# Nanobody mutations at a helical site on an Anaerobacillus tRNA methyltransferase

A phenylalanine near the start of the target chain, taken from an Anaerobacillus tRNA methyltransferase, sits among the mostly hydrophobic framework and CDR3 side chains of the starting nanobody. All structures and binding changes described here are computational predictions, not experimental observations.

Target sequence: MNPFILQMVNHKLNTLTKEELIQYAKQYQFKISDAQATKIIAILRSERIDVTNKAQRERILAKVKQQIDAKTEKQVNEMLKQYDQYL

Starting nanobody: QVQLVESGGGMVQPGGSLRLSCAASGFTDDYYYLSWVRRAPGKGPEWVSTIEHETGNTDYADSVKGRFTISRDNAKNTLYLQMNSLKPEDTALYYCAKITFTRYYITVYWGQGTQVTVSS

Numbering is sequential along each chain and follows no antibody scheme. Every mutation is in the nanobody, and each variant is built from and compared with the working design, the best so far.

## Tyr104→His

Tyr104 in CDR3 makes a backbone hydrogen bond to target Gln85. Histidine is predicted to leave binding about unchanged. The bond persists, as suits a contact made by the main chain.

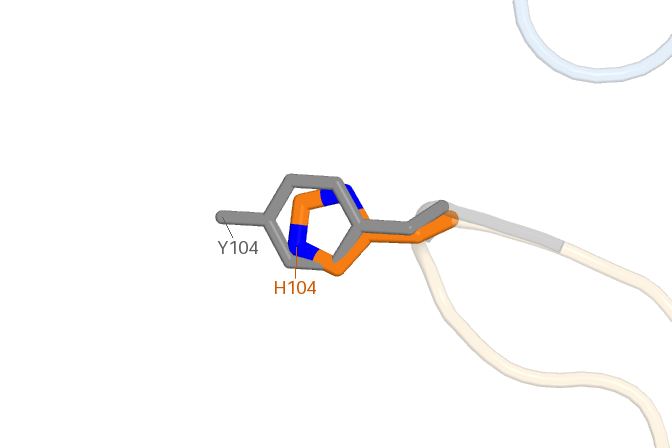
Tyr104→His, with the old side chain gray and the new one orange; target residues, blue elsewhere, are too distant to be drawn. The close-ups each come from a single predicted structure, whose polar contacts are dashed; the text counts only contacts that most of the models share.

## Tyr31→Asn/Glu54→Lys

Tyr31 in CDR1 rests against target Glu20 and Gln23, while Glu54 in CDR2 has no stable contact. Predicted affinity is similar to the working design's. Neither new residue engages the target steadily, suggesting that the tyrosine's contacts are dispensable.

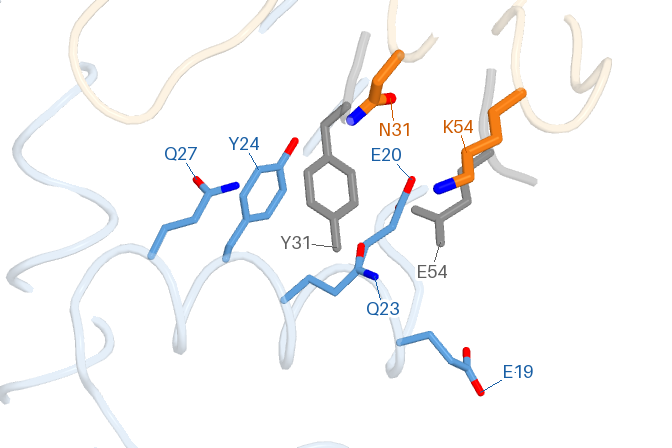
Tyr31→Asn/Glu54→Lys, with target Glu20, Gln23 and Tyr24.

## Thr102→Tyr/Arg103→Trp

In CDR3, Thr102 grazes target Tyr24, Gln27 and Gln82, and Arg103 both packs against and hydrogen-bonds to target Gln27 and Tyr28. The variant is modelled to bind more weakly than the working design. Its placement is uncertain, though two adjacent large rings may crowd the interface.

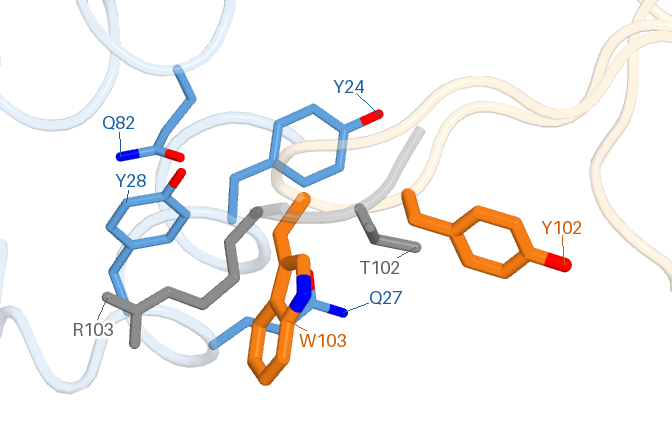
Thr102→Tyr/Arg103→Trp, with target Tyr24, Gln27, Tyr28 and Gln82.

## Tyr104→Phe

This mutation removes the hydroxyl from Tyr104, whose backbone bonds to target Gln85. For predicted binding, it is detrimental. No reliable pose emerges, but the tolerance of histidine hints that a polar group on the ring helps.

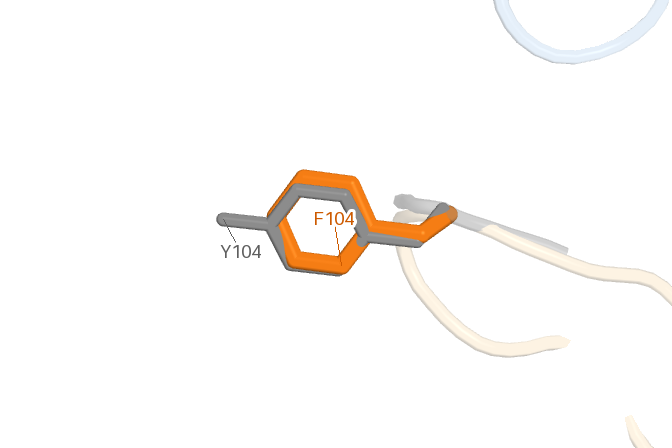
Tyr104→Phe, with no target residue near enough to draw.

## Tyr31→Asp

An acid replaces the ring lying against target Glu20 and Gln23. Computed binding is judged equivalent to the working design's. Asp31 makes no lasting contact, while nanobody Tyr33 gains packing with target Met8 and a hydrogen bond to target Lys12, perhaps offsetting the loss.

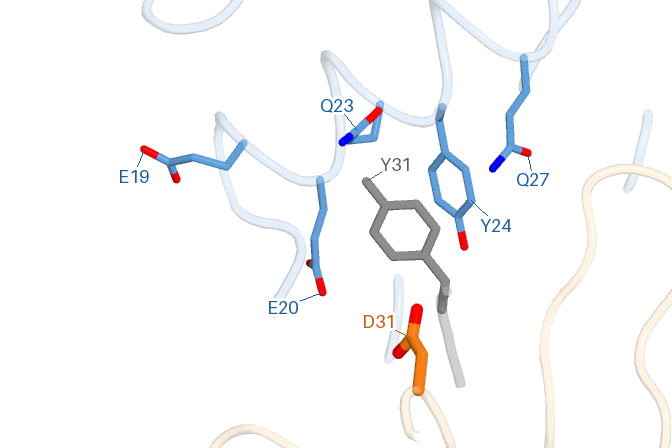
Tyr31→Asp, with target Glu19, Glu20 and Gln23.

## Tyr33→Gly/Phe101→Tyr

Tyr33 in CDR1 contacts target His11 and Lys12, and Phe101 in CDR3 contacts target Met8, Val9, Lys12 and Tyr83. With both mutations, the modelled complex seems about as tightly bound. Gly33 loses contact, while Tyr101 keeps target Lys12 and adds a backbone hydrogen bond to target Gln27. A new salt bridge from nanobody Glu52 to that lysine may compensate for lost packing.

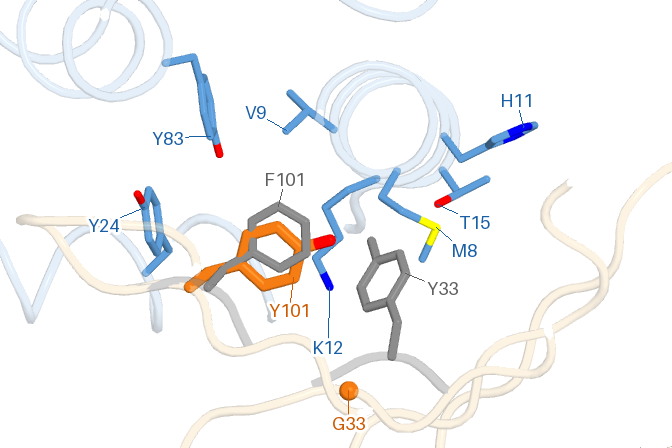
Tyr33→Gly/Phe101→Tyr, with target Met8, His11, Lys12 and Tyr83.

## Phe101→Leu/Tyr104→Phe

Phe101 meets a largely hydrophobic patch around target Met8, and Tyr104 bonds to target Gln85. This pair is predicted to hurt binding. The new contacts are unresolved, and leucine cannot be singled out because Tyr104→Phe is unfavorable alone.

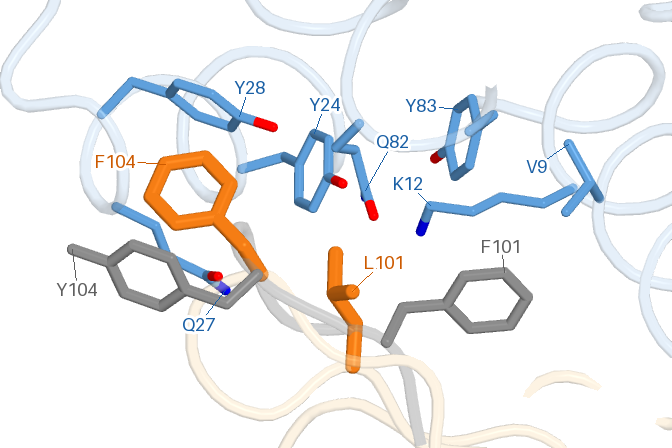
Phe101→Leu/Tyr104→Phe laid onto the earlier pose, with target Val9, Lys12 and Tyr83.

## Ile99→Ala/Thr102→Ile

Ile99 in CDR3 lies against target Phe4 and Met8, while Thr102 only brushes the target. Predicted affinity is lower than the working design's. No dependable structure results; alanine may leave a gap beside target Phe4, or isoleucine may be too bulky at 102.

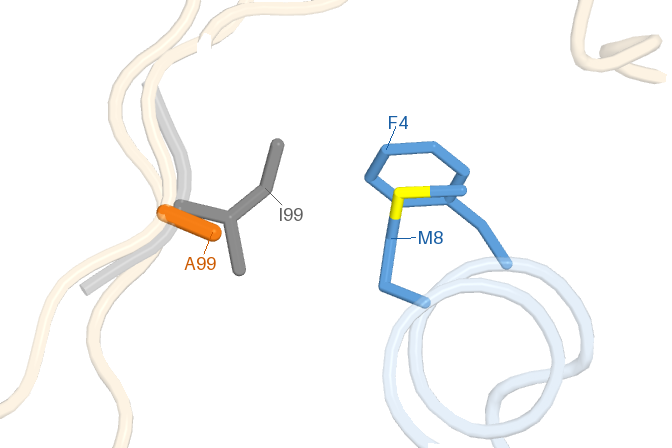
Ile99→Ala laid onto the earlier pose, with target Phe4 and Met8.

## Tyr31→Pro/Tyr104→Phe

Tyr31 touches target Glu20 and Gln23, and Tyr104 bonds to target Gln85. The variant's computed binding is judged equivalent. Pro31 disengages, while Phe104 settles against target Tyr24, Met79, Gln82 and Tyr83, and nanobody Asp59 loses target His11. The ring's new seat may explain why phenylalanine is tolerated in this pairing.

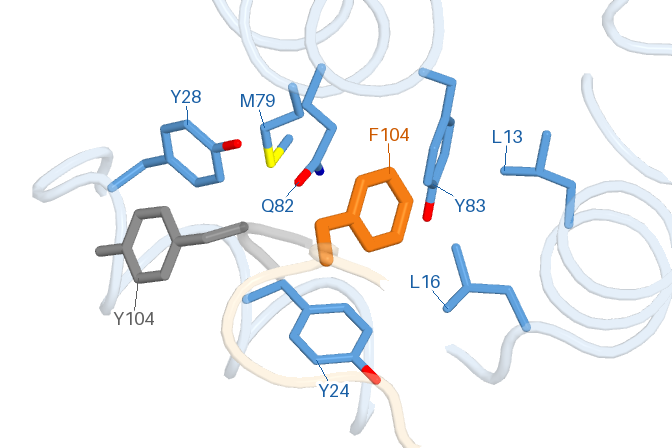
Tyr104→Phe, with the old nanobody laid onto the new pose beside target Tyr24, Met79, Gln82 and Tyr83.

## Tyr31→Asn

Asparagine alone now replaces the ring beside target Glu20 and Gln23. The modelled complex seems just as tightly bound. Asn31 holds no steady contact, again suggesting that this position contributes little in this pose. The starting nanobody remains the working design.

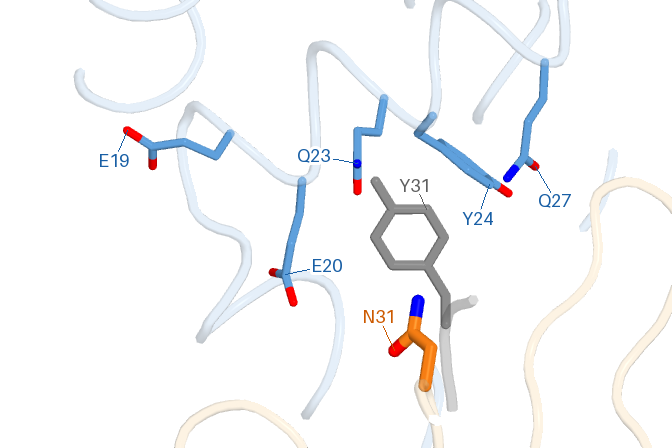
Tyr31→Asn, with target Glu20, Gln23 and Gln27.

## Ile99→Val/Thr102→Ser

Ile99, against target Phe4 and Met8, and Thr102, skimming target Tyr24, Gln27 and Gln82, each lose one carbon. The pair is predicted to help binding and is carried forward. Val99 keeps both partners, and Ser102 remains marginal. Nanobody Tyr33 gains contacts with target Met8 and Lys12, but these also appear in neutral variants, so the contacts do not explain the gain.

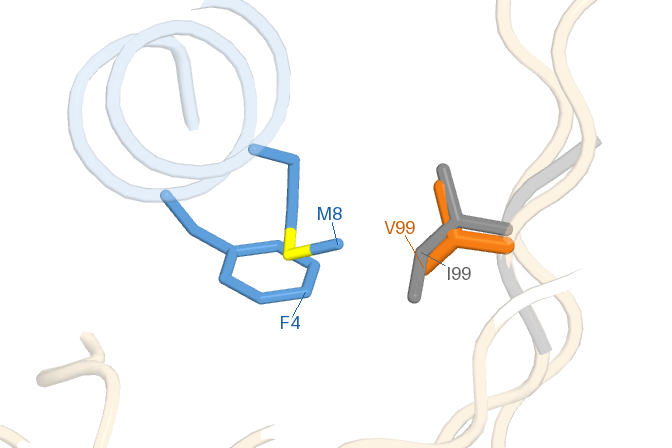
Ile99→Val, with target Phe4 and Met8.

## Arg103→Leu/Ile106→Trp

Arg103 engages target Gln27 and Tyr28, while Ile106 in CDR3 sits against target Tyr83 and Tyr86. Predicted affinity is far lower than the working design's. The variant cannot be placed reliably; lost polar contacts and an oversized tryptophan are both plausible causes.

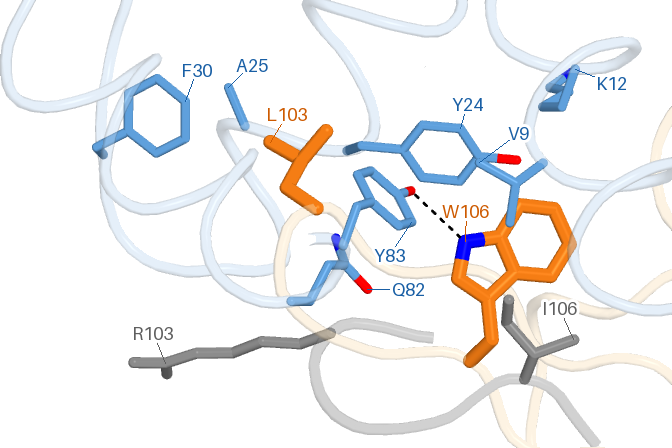
Arg103→Leu/Ile106→Trp, with target Tyr24, Gln82 and Tyr83.

## Arg103→Thr/Tyr105→Val

Arg103 holds target Gln27 and Tyr28, whereas Tyr105 in CDR3 scarcely reaches target Tyr86. The variant is expected to bind more weakly than the working design. Thr103 hydrogen-bonds to both of arginine's partners but no longer packs against target Gln27, and Val105 stays peripheral. Threonine's shorter reach may matter, although it is not tested alone.

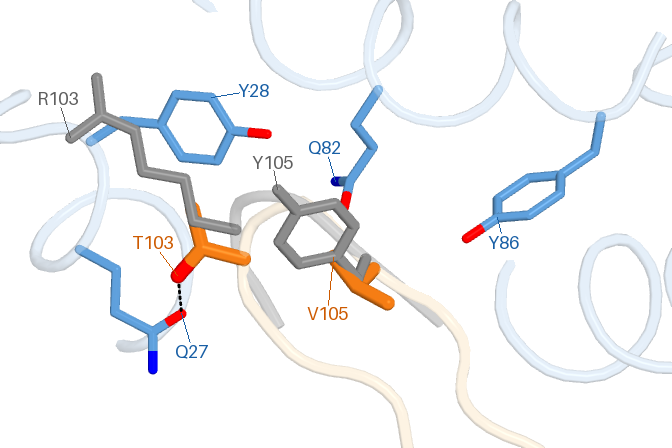
Arg103→Thr/Tyr105→Val, with target Gln27, Tyr28 and Tyr86.

## Arg103→Tyr/Tyr104→Phe

These neighbors link CDR3 to target Gln27, Tyr28 and Gln85. For predicted binding, the double mutation is detrimental. Its geometry is uncertain, and the tyrosine's effect cannot be separated from the phenylalanine's.

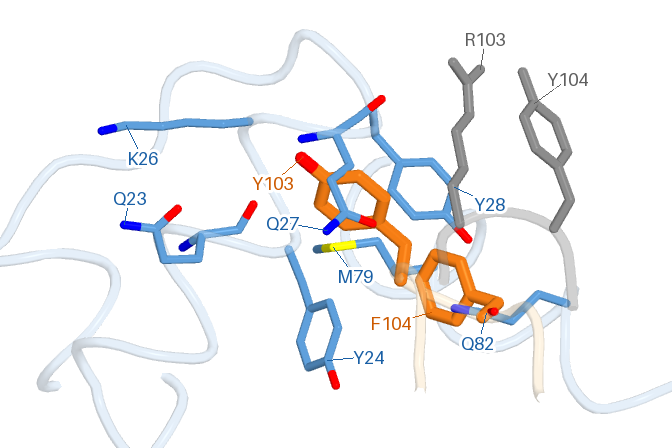
Arg103→Tyr/Tyr104→Phe laid onto the earlier pose, with target Gln27, Tyr28 and Gln82.

## Asn57→Ile/Phe101→Ile

Asn57 in CDR2 has no stable contact, while Phe101 touches target Met8, Val9, Lys12, Tyr24 and Tyr83. Computed binding is judged far better, and this variant becomes the working design.

The pose shifts. Ile57 lies against target Glu20, Gln23 and Tyr24, and Ile101 against target Ile5 and Tyr83. Nanobody Trp47 gains packing with target Met8 and His11 and a backbone hydrogen bond to target Gln7, while nanobody Tyr33 releases target His11 and Lys12. A new nonpolar contact in CDR2 and a smaller CDR3 residue may together seat the framework better, but neither mutation can be credited alone.

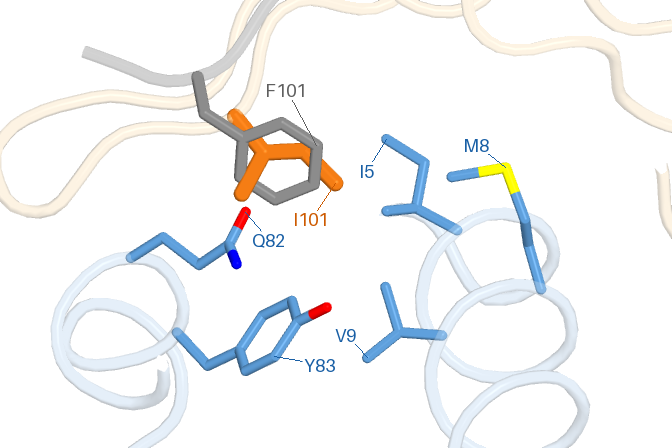
Phe101→Ile, with the old nanobody laid onto the new pose beside target Ile5, Met8 and Tyr83.

## Tyr31→Asn in the shifted pose

Tyr31 now rests against target Gln27. With asparagine, the modelled complex seems more tightly bound, and the mutation is kept. Asn31 only grazes that glutamine, and nanobody Pro45 gains contact with target Pro3. Removing the ring may let the shifted nanobody settle, which would explain why a previously neutral mutation now helps.

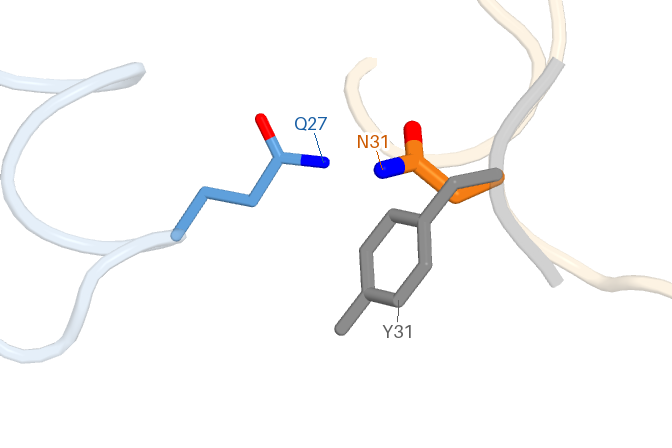
Tyr31→Asn, with target Gln27.

## Tyr104→Met

Tyr104 still makes its backbone hydrogen bond to target Gln85. Methionine is predicted to hurt binding greatly and is not kept. No trustworthy pose emerges, and a backbone bond alone does not explain the loss. A polar ring may support the loop's shape in a way that flexible methionine cannot.

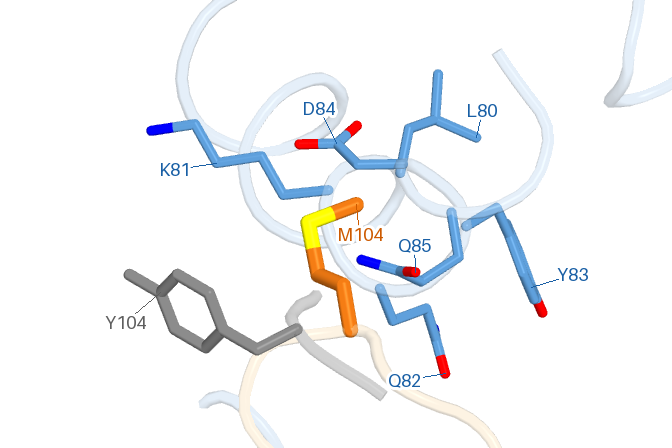
Tyr104→Met laid onto the earlier pose, with target Lys81, Asp84 and Gln85.

## Tyr31→Asn/Asn57→Ile/Ile99→Val/Phe101→Ile/Thr102→Ser

The best design carries these five mutations. It is predicted to bind far better than the starting nanobody, and its interface is modelled with confidence.

Final nanobody: QVQLVESGGGMVQPGGSLRLSCAASGFTDDNYYLSWVRRAPGKGPEWVSTIEHETGITDYADSVKGRFTISRDNAKNTLYLQMNSLKPEDTALYYCAKVTISRYYITVYWGQGTQVTVSS

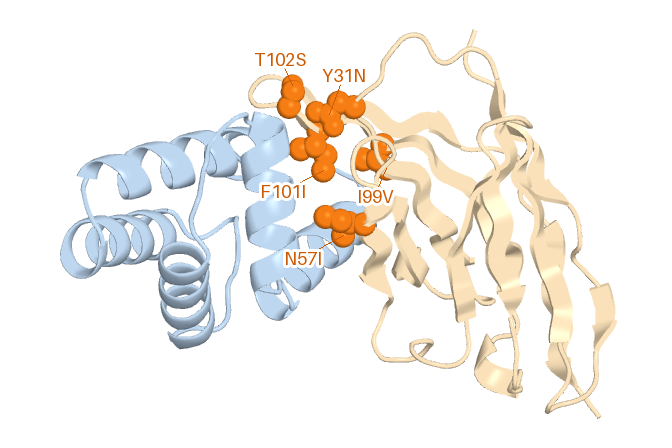
The final complex, with the target pale blue, the nanobody pale orange and the mutated side chains as orange spheres.

The predictions favor a hydrophobic cradle for target Phe4, formed by nanobody Val37, Trp47, Val99, Val108 and Trp110. They also favor medium, branched side chains at nanobody positions 57 and 101, introduced together and facing target Tyr24 and Ile5 respectively. Polar contacts surround this core: nanobody Asp59 and Asp62 hydrogen-bond to target His11, nanobody Glu52 bonds to target Tyr24, and nanobody Arg103 now forms a salt bridge with target Asp84.

Elsewhere in the nanobody, the predictions favor valine at 99 paired with serine at 102, a polar aromatic at 104 and, in the final pose, asparagine over tyrosine at 31. They argue against methionine, and usually phenylalanine, at 104. Replacing Arg103, cutting 99 down to alanine and enlarging 102 or 106 also look best avoided, although that evidence comes only from paired mutations.